Client: The site on this bacterial MerR family transcriptional regulator combines a strand's polar backbone with greasy side chains and nearby charges. How can a minibinder satisfy those backbone groups while covering the nonpolar surface?

The target is: MKPLSTIIPDCVVWTTNDALANAMNISLTQLRRDAAVLKALGLIRQLQLEETQQRYKGFDRRDSEIMWLFRQLVRERGRTQAINSIHQTIEEFYHRERDRQESSRAS

The starting binder is: QSLSIVDAELDGLSNYEDEKSFSEKARELIREMLKNNIKKSAVEFTTKDGKRIFIISALKKGNKIHIEIYEMDKKDASPEEIEDFKKKLLQ

Structure prediction before any mutation:
Amino acid sequence: MKPLSTIIPDCVVWTTNDALANAMNISLTQLRRDAAVLKALGLIRQLQLEETQQRYKGFDRRDSEIMWLFRQLVRERGRTQAINSIHQTIEEFYHRERDRQESSRAS
Amino acid sequence: QSLSIVDAELDGLSNYEDEKSFSEKARELIREMLKNNIKKSAVEFTTKDGKRIFIISALKKGNKIHIEIYEMDKKDASPEEIEDFKKKLLQ
């Protein structure tokens, strides 16, 4: 699985729906479908901001990372298997990030 | 023939002055693209306090212009990273 930094620089902290869809090379319809699934699974929070402000339609960096992991799983294994694998994939991804950060600090 | 212009939607702009300046920047970009028949263009907007940078990227598809917005934290974004990203967006 490739990190979000391969498609969006680390300094980017927020994107619109159109920006993330373009970066992932998918349609807005597919982006919204993926977001609906991940929100139903409790893995992203994008729509809370939309409920409070009708003009806010986008993703912060953490939600964008989860969207990117899921899209890669869909491409590799299809949608059904991506749904079944996404929790484990997220755990493994952030476990590696935590271990890497701790190794840097401990040096 | 009408062109659809997607309004800019920004999370976290804290004051009306930044929102107005952002909107004018986006409109100028769109006018220039239409006048010169440009298919892809991007511009940079920095908030009044200098802490947040937005990249406004526009893509012309047929008779529509699609706006893509990226927010960067100024403390995390070097000028080189910003320019490299803008180049990548225009490819």

Consultant: Every structure and binding outcome here comes from a prediction model, not from an assay. At the start, binder residues 69 to 73 run alongside the target's Cys11 to Thr16, pairing through backbone hydrogen bonds.

Client: Each mutant builds on the best design so far and is compared with it. What happens with the binder replacements p.Asp11Thr, p.Glu68Asp, p.Tyr70Glu and p.Asp73Met?

Consultant: Predicted binding is greatly reduced, and the binder cannot be placed reliably. Tyr70 normally lies against the target's Val12, Thr15 and Ala19. Putting a charge on that largely nonpolar patch is a plausible cause, though any of the four could contribute.

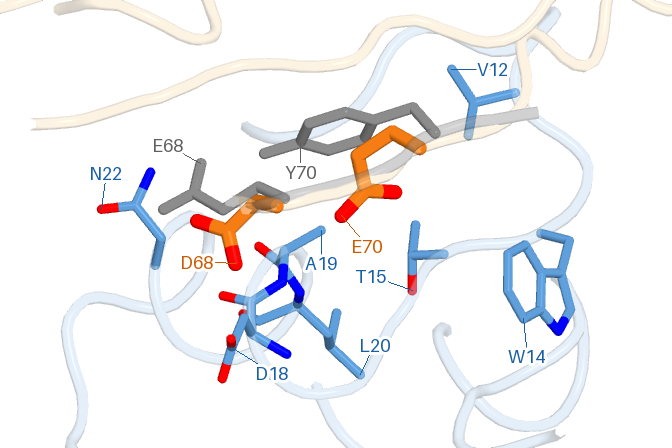
p.Tyr70Glu and p.Glu68Asp are overlaid on the earlier pose near target Val12, Thr15, Ala19 and Asn22, with old side chains gray, new ones orange and target residues blue. Throughout, dashed lines are the polar contacts of just the one model drawn; only those that persist from model to model count as bonds in the text.

Client: And p.Glu9Gln, p.Asp11Met, p.Ile69Met and p.Glu71Tyr?

Consultant: This mutant is far inferior by the score, with no dependable pose. Ile69 and Glu71 pair with the target's strand, and trading the β-branched isoleucine for flexible methionine may loosen that pairing.

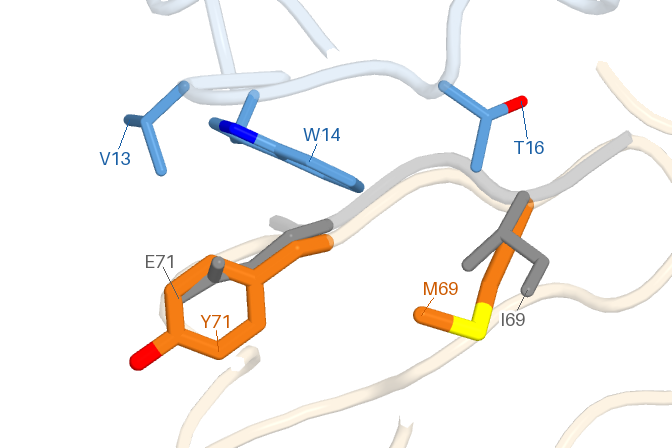
p.Glu71Tyr and p.Ile69Met are shown with target Val13, Trp14 and Thr16.

Client: What about p.Asp11Phe with p.Phe85Pro?

Consultant: Predicted binding is sharply reduced, and no clear complex emerges. Phe85 rests on the target's Pro9 from the binder's second helix. Proline removes the aromatic ring and probably disrupts that helix.

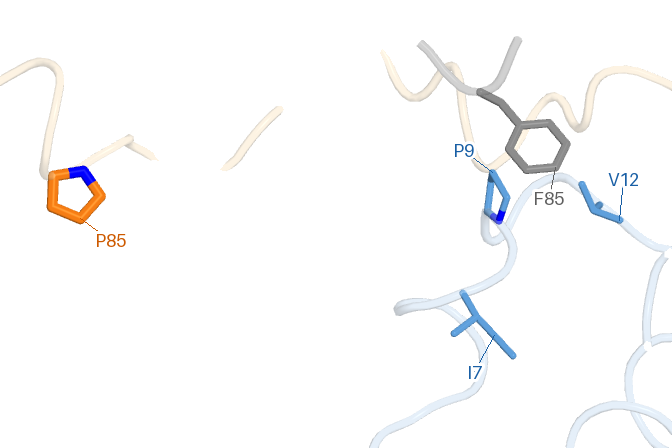
p.Phe85Pro is overlaid on the earlier pose near target Ile7, Pro9 and Val12.

Client: How do p.Glu19Tyr and p.Lys88Met fare?

Consultant: They are much inferior by the score, leaving the placement uncertain. Glu19 has no lasting target contact, but Lys88 hydrogen-bonds to the backbone of target Thr6, which methionine's side chain cannot do.

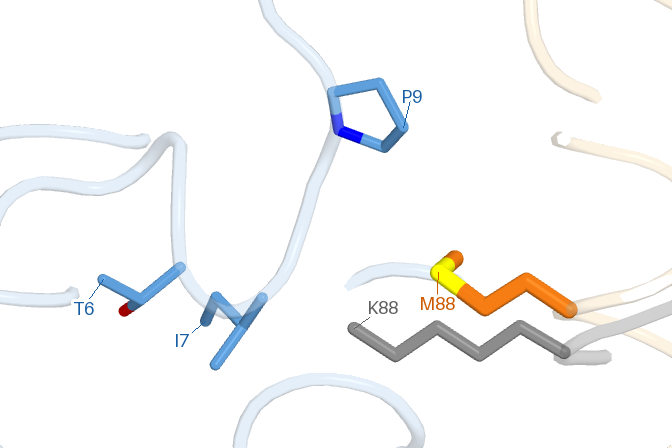
p.Lys88Met appears beside target Thr6, Ile7 and Pro9.

Client: Suppose we take p.Glu9Asp and p.Ala77Phe.

Consultant: Predicted binding is heavily reduced, without a trustworthy pose. Shortening Glu9 may withdraw it from target Arg55, while phenylalanine may be too large where Ala77 meets target Cys11.

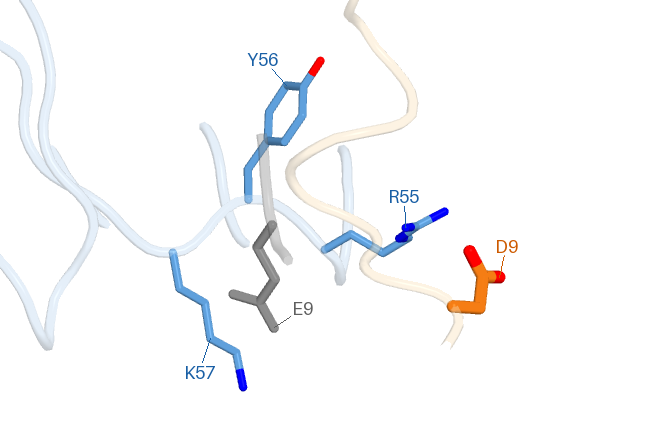
p.Glu9Asp is overlaid on the earlier pose near target Arg55, Tyr56 and Lys57.

Client: What of p.Glu71His and p.Met72Leu?

Consultant: The pair is inferior by the score. His71 keeps the backbone bonds to target Val13 and Trp14, and Leu72 still touches target Cys11 and Val12. The binder's Leu13 even gains target Tyr56, so the contacts do not explain the decline.

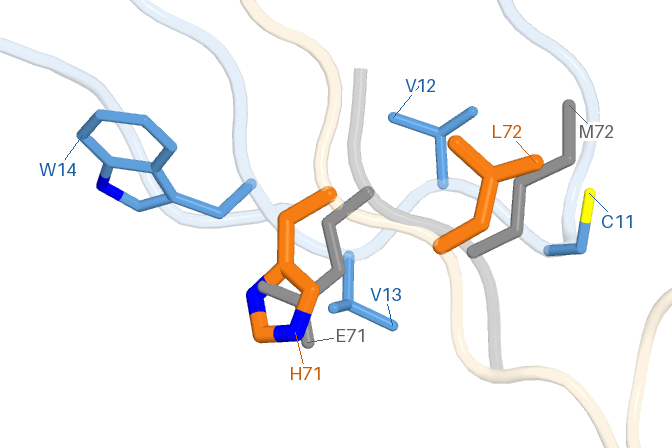
p.Glu71His and p.Met72Leu are shown along target Cys11 to Trp14.

Client: And p.Ile69Val with p.Asp76Arg?

Consultant: Predicted binding is improved, making this the best design so far. Val69 keeps the hydrogen bonds to target Thr16 and adds contact with target Trp14. Position 76 moves from target Cys11 to Asp10, where a positive charge may suit. The binder's Leu10 also reaches target Trp14, and its Asp73 settles against target Cys11 and Val13. Neither replacement can be credited alone.

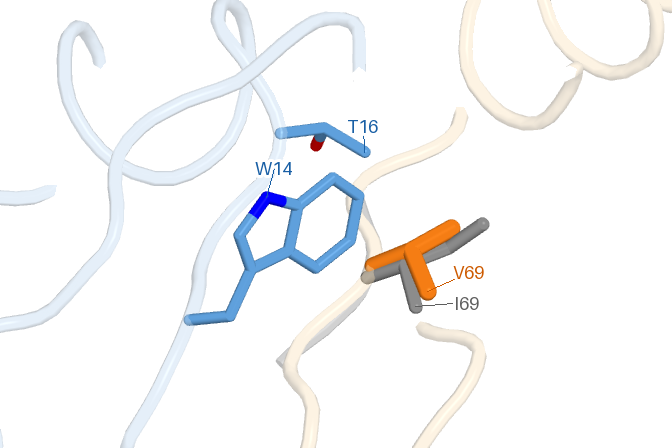
p.Ile69Val is shown with target Trp14 and Thr16.

Client: With those carried forward, what do p.Ala8Val, p.Glu9Phe, p.Gly12Ser and p.Glu71Asp do?

Consultant: Predicted binding is greatly reduced, and the pose becomes unreliable. The three loop positions have little or no target contact beforehand. Aspartate is a poor strand former and may unsettle position 71's pairing with target Val13 and Trp14.

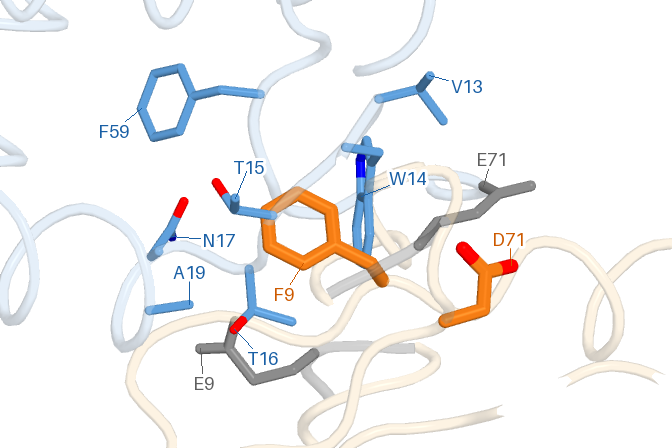
p.Glu9Phe and p.Glu71Asp are overlaid on the earlier pose near target Val13, Trp14 and Thr16.

Client: How about p.Glu68Asp and p.Glu71Phe?

Consultant: By the score, this mutant is far inferior, with no settled placement. Glu68 lies against target Asp18, Ala19 and Asn22, and a shorter acid may fit poorly there. The rigid ring at 71, beside target Trp14, is equally suspect.

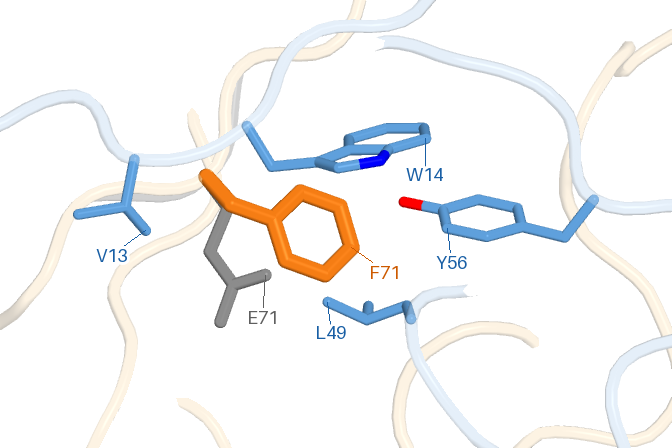
p.Glu71Phe appears with target Val13, Trp14, Leu49 and Tyr56.

Client: What follows from p.Glu9Ile and p.Met72Phe?

Consultant: Predicted binding is reduced. Ile9 leans on target Trp14, which Glu9 only grazes, and binder Gly12 gains a backbone bond to target Tyr56. Phe72 retains target Cys11 and Val12. However, the binder's Leu10, Asp73 and Phe85 lose packing against target Trp14, Cys11 and Val12 respectively, which may outweigh the gains.

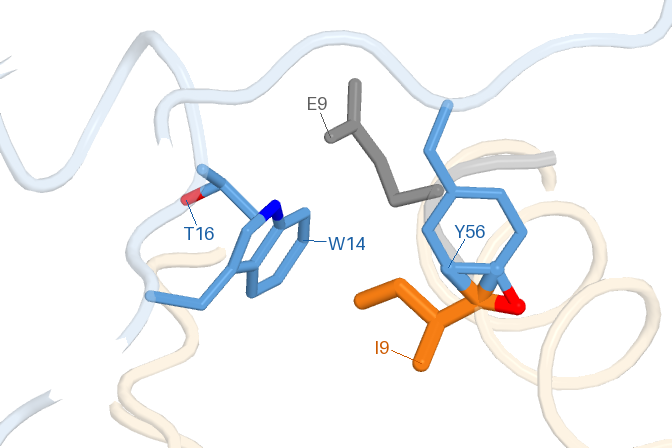
p.Glu9Ile is shown near target Trp14, Thr16 and Tyr56, with the old binder overlaid on the new pose.

Client: And p.Glu68Lys with p.Glu71Arg?

Consultant: The result is far inferior by the score, and its pose is doubtful. Lysine might seem a good partner for target Asp18, but turning two neighboring acids into bases may upset the local charge balance.

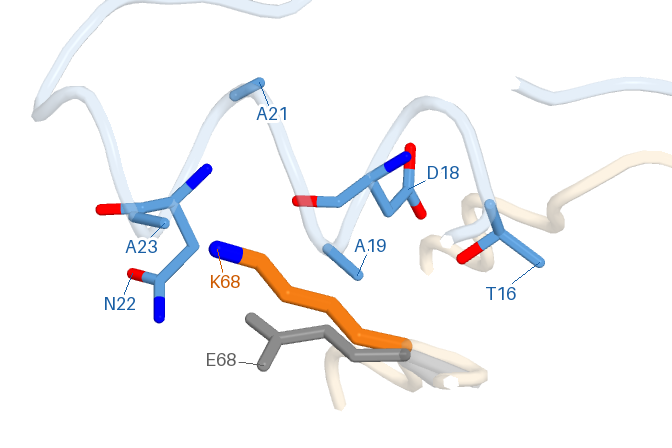
p.Glu68Lys is overlaid on the earlier pose near target Asp18, Ala19 and Asn22.

Client: What about p.His66Ile and p.Arg76Leu?

Consultant: This mutant is superior by the score and becomes the best design so far. Ile66 lies against target Asp18, whereas histidine has no stable contact. Leu76 gives up target Asp10 for Cys11, a suitably nonpolar partner. Either may help, and the charge pairing at 76 seems dispensable.

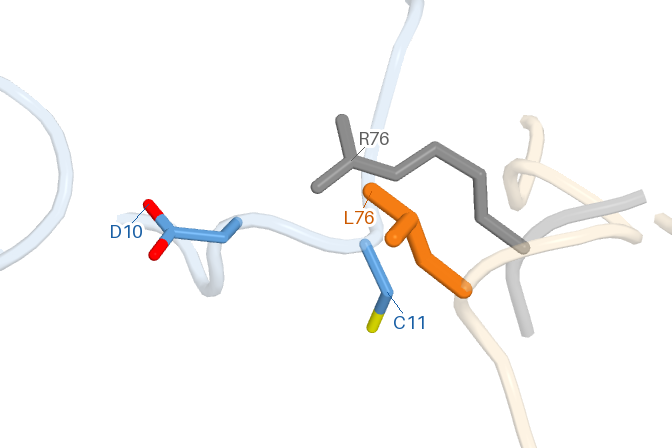
p.Arg76Leu is shown with target Asp10 and Cys11.

Client: From there, how do p.Leu10Val and p.Ile53Val perform?

Consultant: Predicted binding is reduced. Val10 touches target Trp14, which Leu10 no longer does consistently, and position 53 stays off the interface. These contacts offer no explanation, though smaller side chains might weaken the binder's own packing.

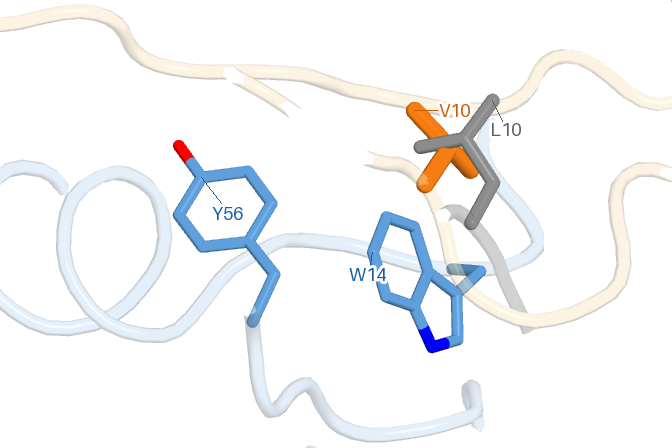
p.Leu10Val appears near target Trp14 and Tyr56.

Client: And p.Asp11Trp with p.Tyr70Met?

Consultant: They are much inferior by the score. Trp11 covers target Thr16 and Tyr56, where aspartate only brushes the latter, and Met70 adds target Ile8 to tyrosine's partners. Yet Val69 and Glu71 lose their packing against target Trp14, and Phe85 loses target Val12. The new contacts may come at the expense of the central fit.

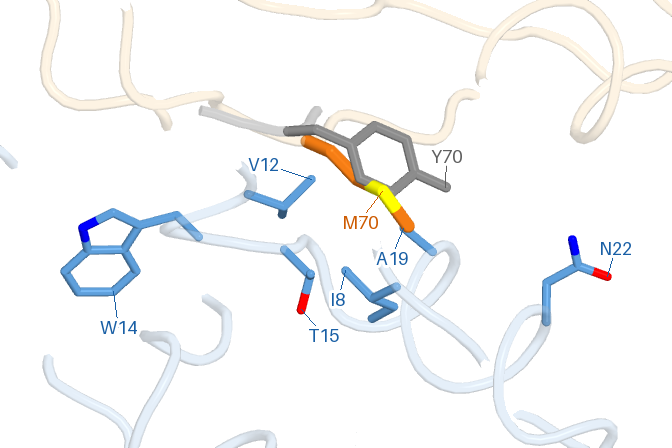
p.Tyr70Met is shown with target Ile8, Val12, Thr15 and Ala19.

Client: What happens with p.Leu10Val, p.Asp11Pro, p.Glu68Pro and p.Glu71Arg?

Consultant: Predicted binding is improved, and all four enter the best design so far. The pose shifts: Pro11 rests on target Tyr56, which Val10 skims, and Pro68 keeps target Asp18 and Ala19 but leaves Asn22. Arg71 preserves the pairing with target Val13 and Trp14, although Val69 loses its Trp14 contact. The prolines may stiffen their loops usefully. Val10 and Arg71 each occur in an earlier inferior mutant, so the surrounding replacements seem to matter.

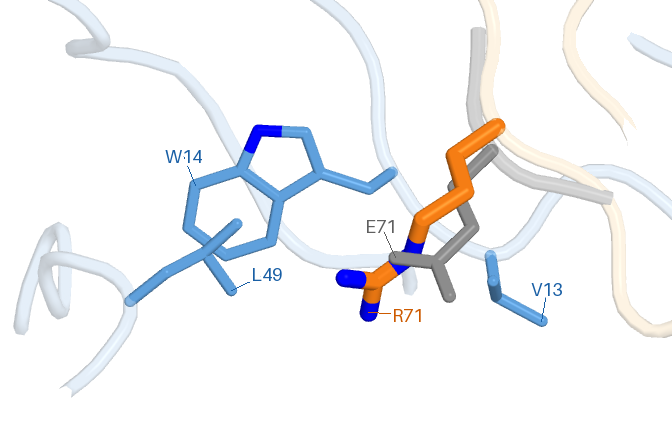
p.Glu71Arg is shown with target Val13, Trp14 and Leu49.

Client: On that background, what of p.Asp7Phe and p.Asp73Val?

Consultant: Predicted binding is steeply reduced, with no credible pose. Asp7 only skirts a polar patch that includes target Asn17, Asp18 and Arg32, perhaps a poor home for phenylalanine. Asp73 bonds to target Cys11 through its backbone, and valine may change the loop shape that allows this.

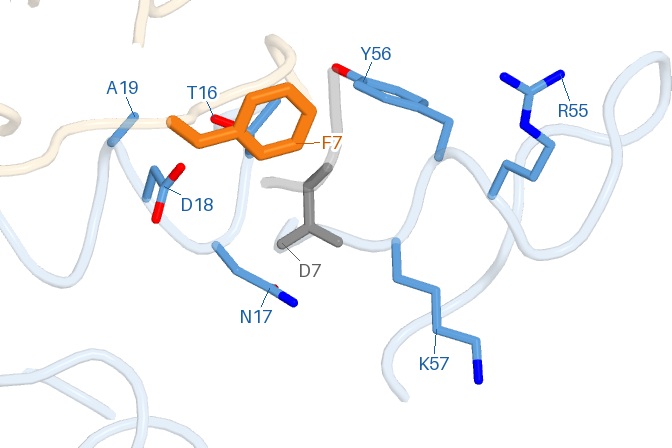
p.Asp7Phe is overlaid on the earlier pose near target Thr16, Asn17 and Asp18.

Client: How about p.Val10Tyr and p.Arg71Trp?

Consultant: This mutant is far inferior by the score. Trp71 retains the backbone bonds and packing with target Val13 and Trp14, while position 10 swaps a faint touch on target Tyr56 for one on Thr16. So little change does not account for the drop.

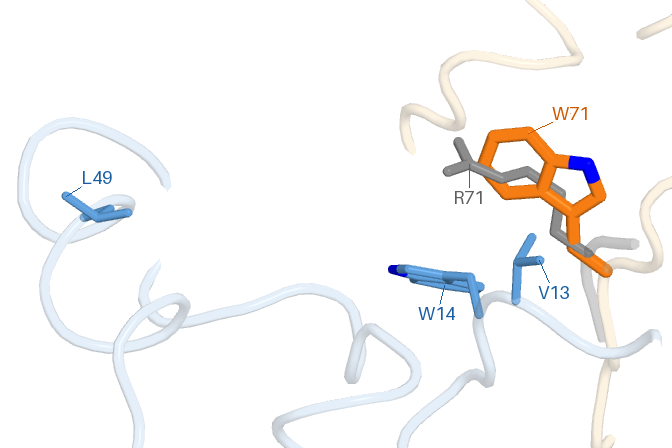
p.Arg71Trp appears with target Val13, Trp14 and Leu49.

Client: And p.Asp7Lys with p.Tyr70Ile?

Consultant: Predicted binding is greatly reduced, and the placement is unresolved. Isoleucine may not span target Val12, Thr15 and Ala19 as tyrosine does, and Lys7 brings a positive charge near target Arg32.

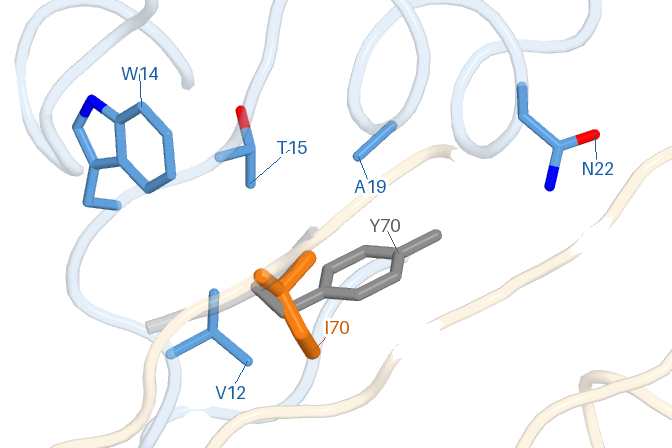
p.Tyr70Ile is shown with target Val12, Thr15 and Ala19.

Client: Which design is best overall?

Consultant: The one carrying p.Leu10Val, p.Asp11Pro, p.His66Ile, p.Glu68Pro, p.Ile69Val, p.Glu71Arg and p.Asp76Leu relative to the start. Its predicted binding is greatly improved over the starting binder's, and its interface is modelled with confidence.

Its sequence is: QSLSIVDAEVPGLSNYEDEKSFSEKARELIREMLKNNIKKSAVEFTTKDGKRIFIISALKKGNKIIIPVYRMDKKLASPEEIEDFKKKLLQ

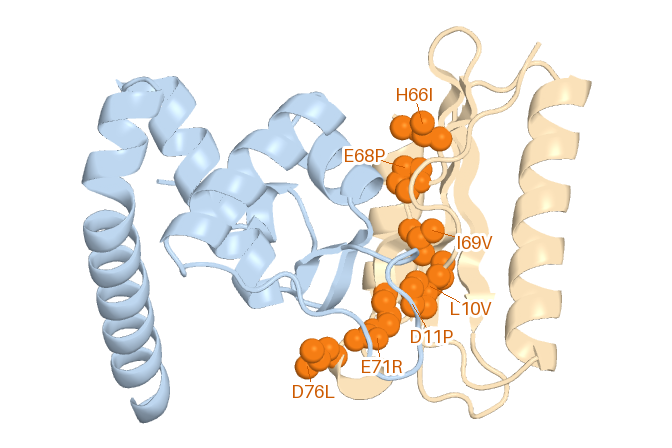
The whole final complex shows the target in pale blue, the binder in pale orange and side chains that differ from the start as orange spheres.

Client: So what does this target want from a binder?

Consultant: The predictions favor backbone pairing from binder positions 69, 71 and 73 to target Thr16, Trp14, Val13 and Cys11. They favor β-branched valine at 69, tyrosine at 70 over target Val12, Thr15 and Ala19, flexible arginine or glutamate at 71, methionine at 72 and aspartate at 73.

Around that strand, they favor nonpolar contacts: binder Leu76 and Ala77 at target Cys11, Phe85 at target Pro9, Ile66 and Pro68 at target Asp18, and Pro11 at target Tyr56.

Every mutant that replaces Tyr70, Met72 or Asp73, puts a ring at 71, or puts aspartate or lysine at 68 is inferior by the score. Proline in the helix at 85 also looks worth avoiding. Because the replacements come in groups, these are cautions about combinations. Extra contacts alone do not ensure improved predicted binding, especially when packing around target Val12 and Trp14 is lost.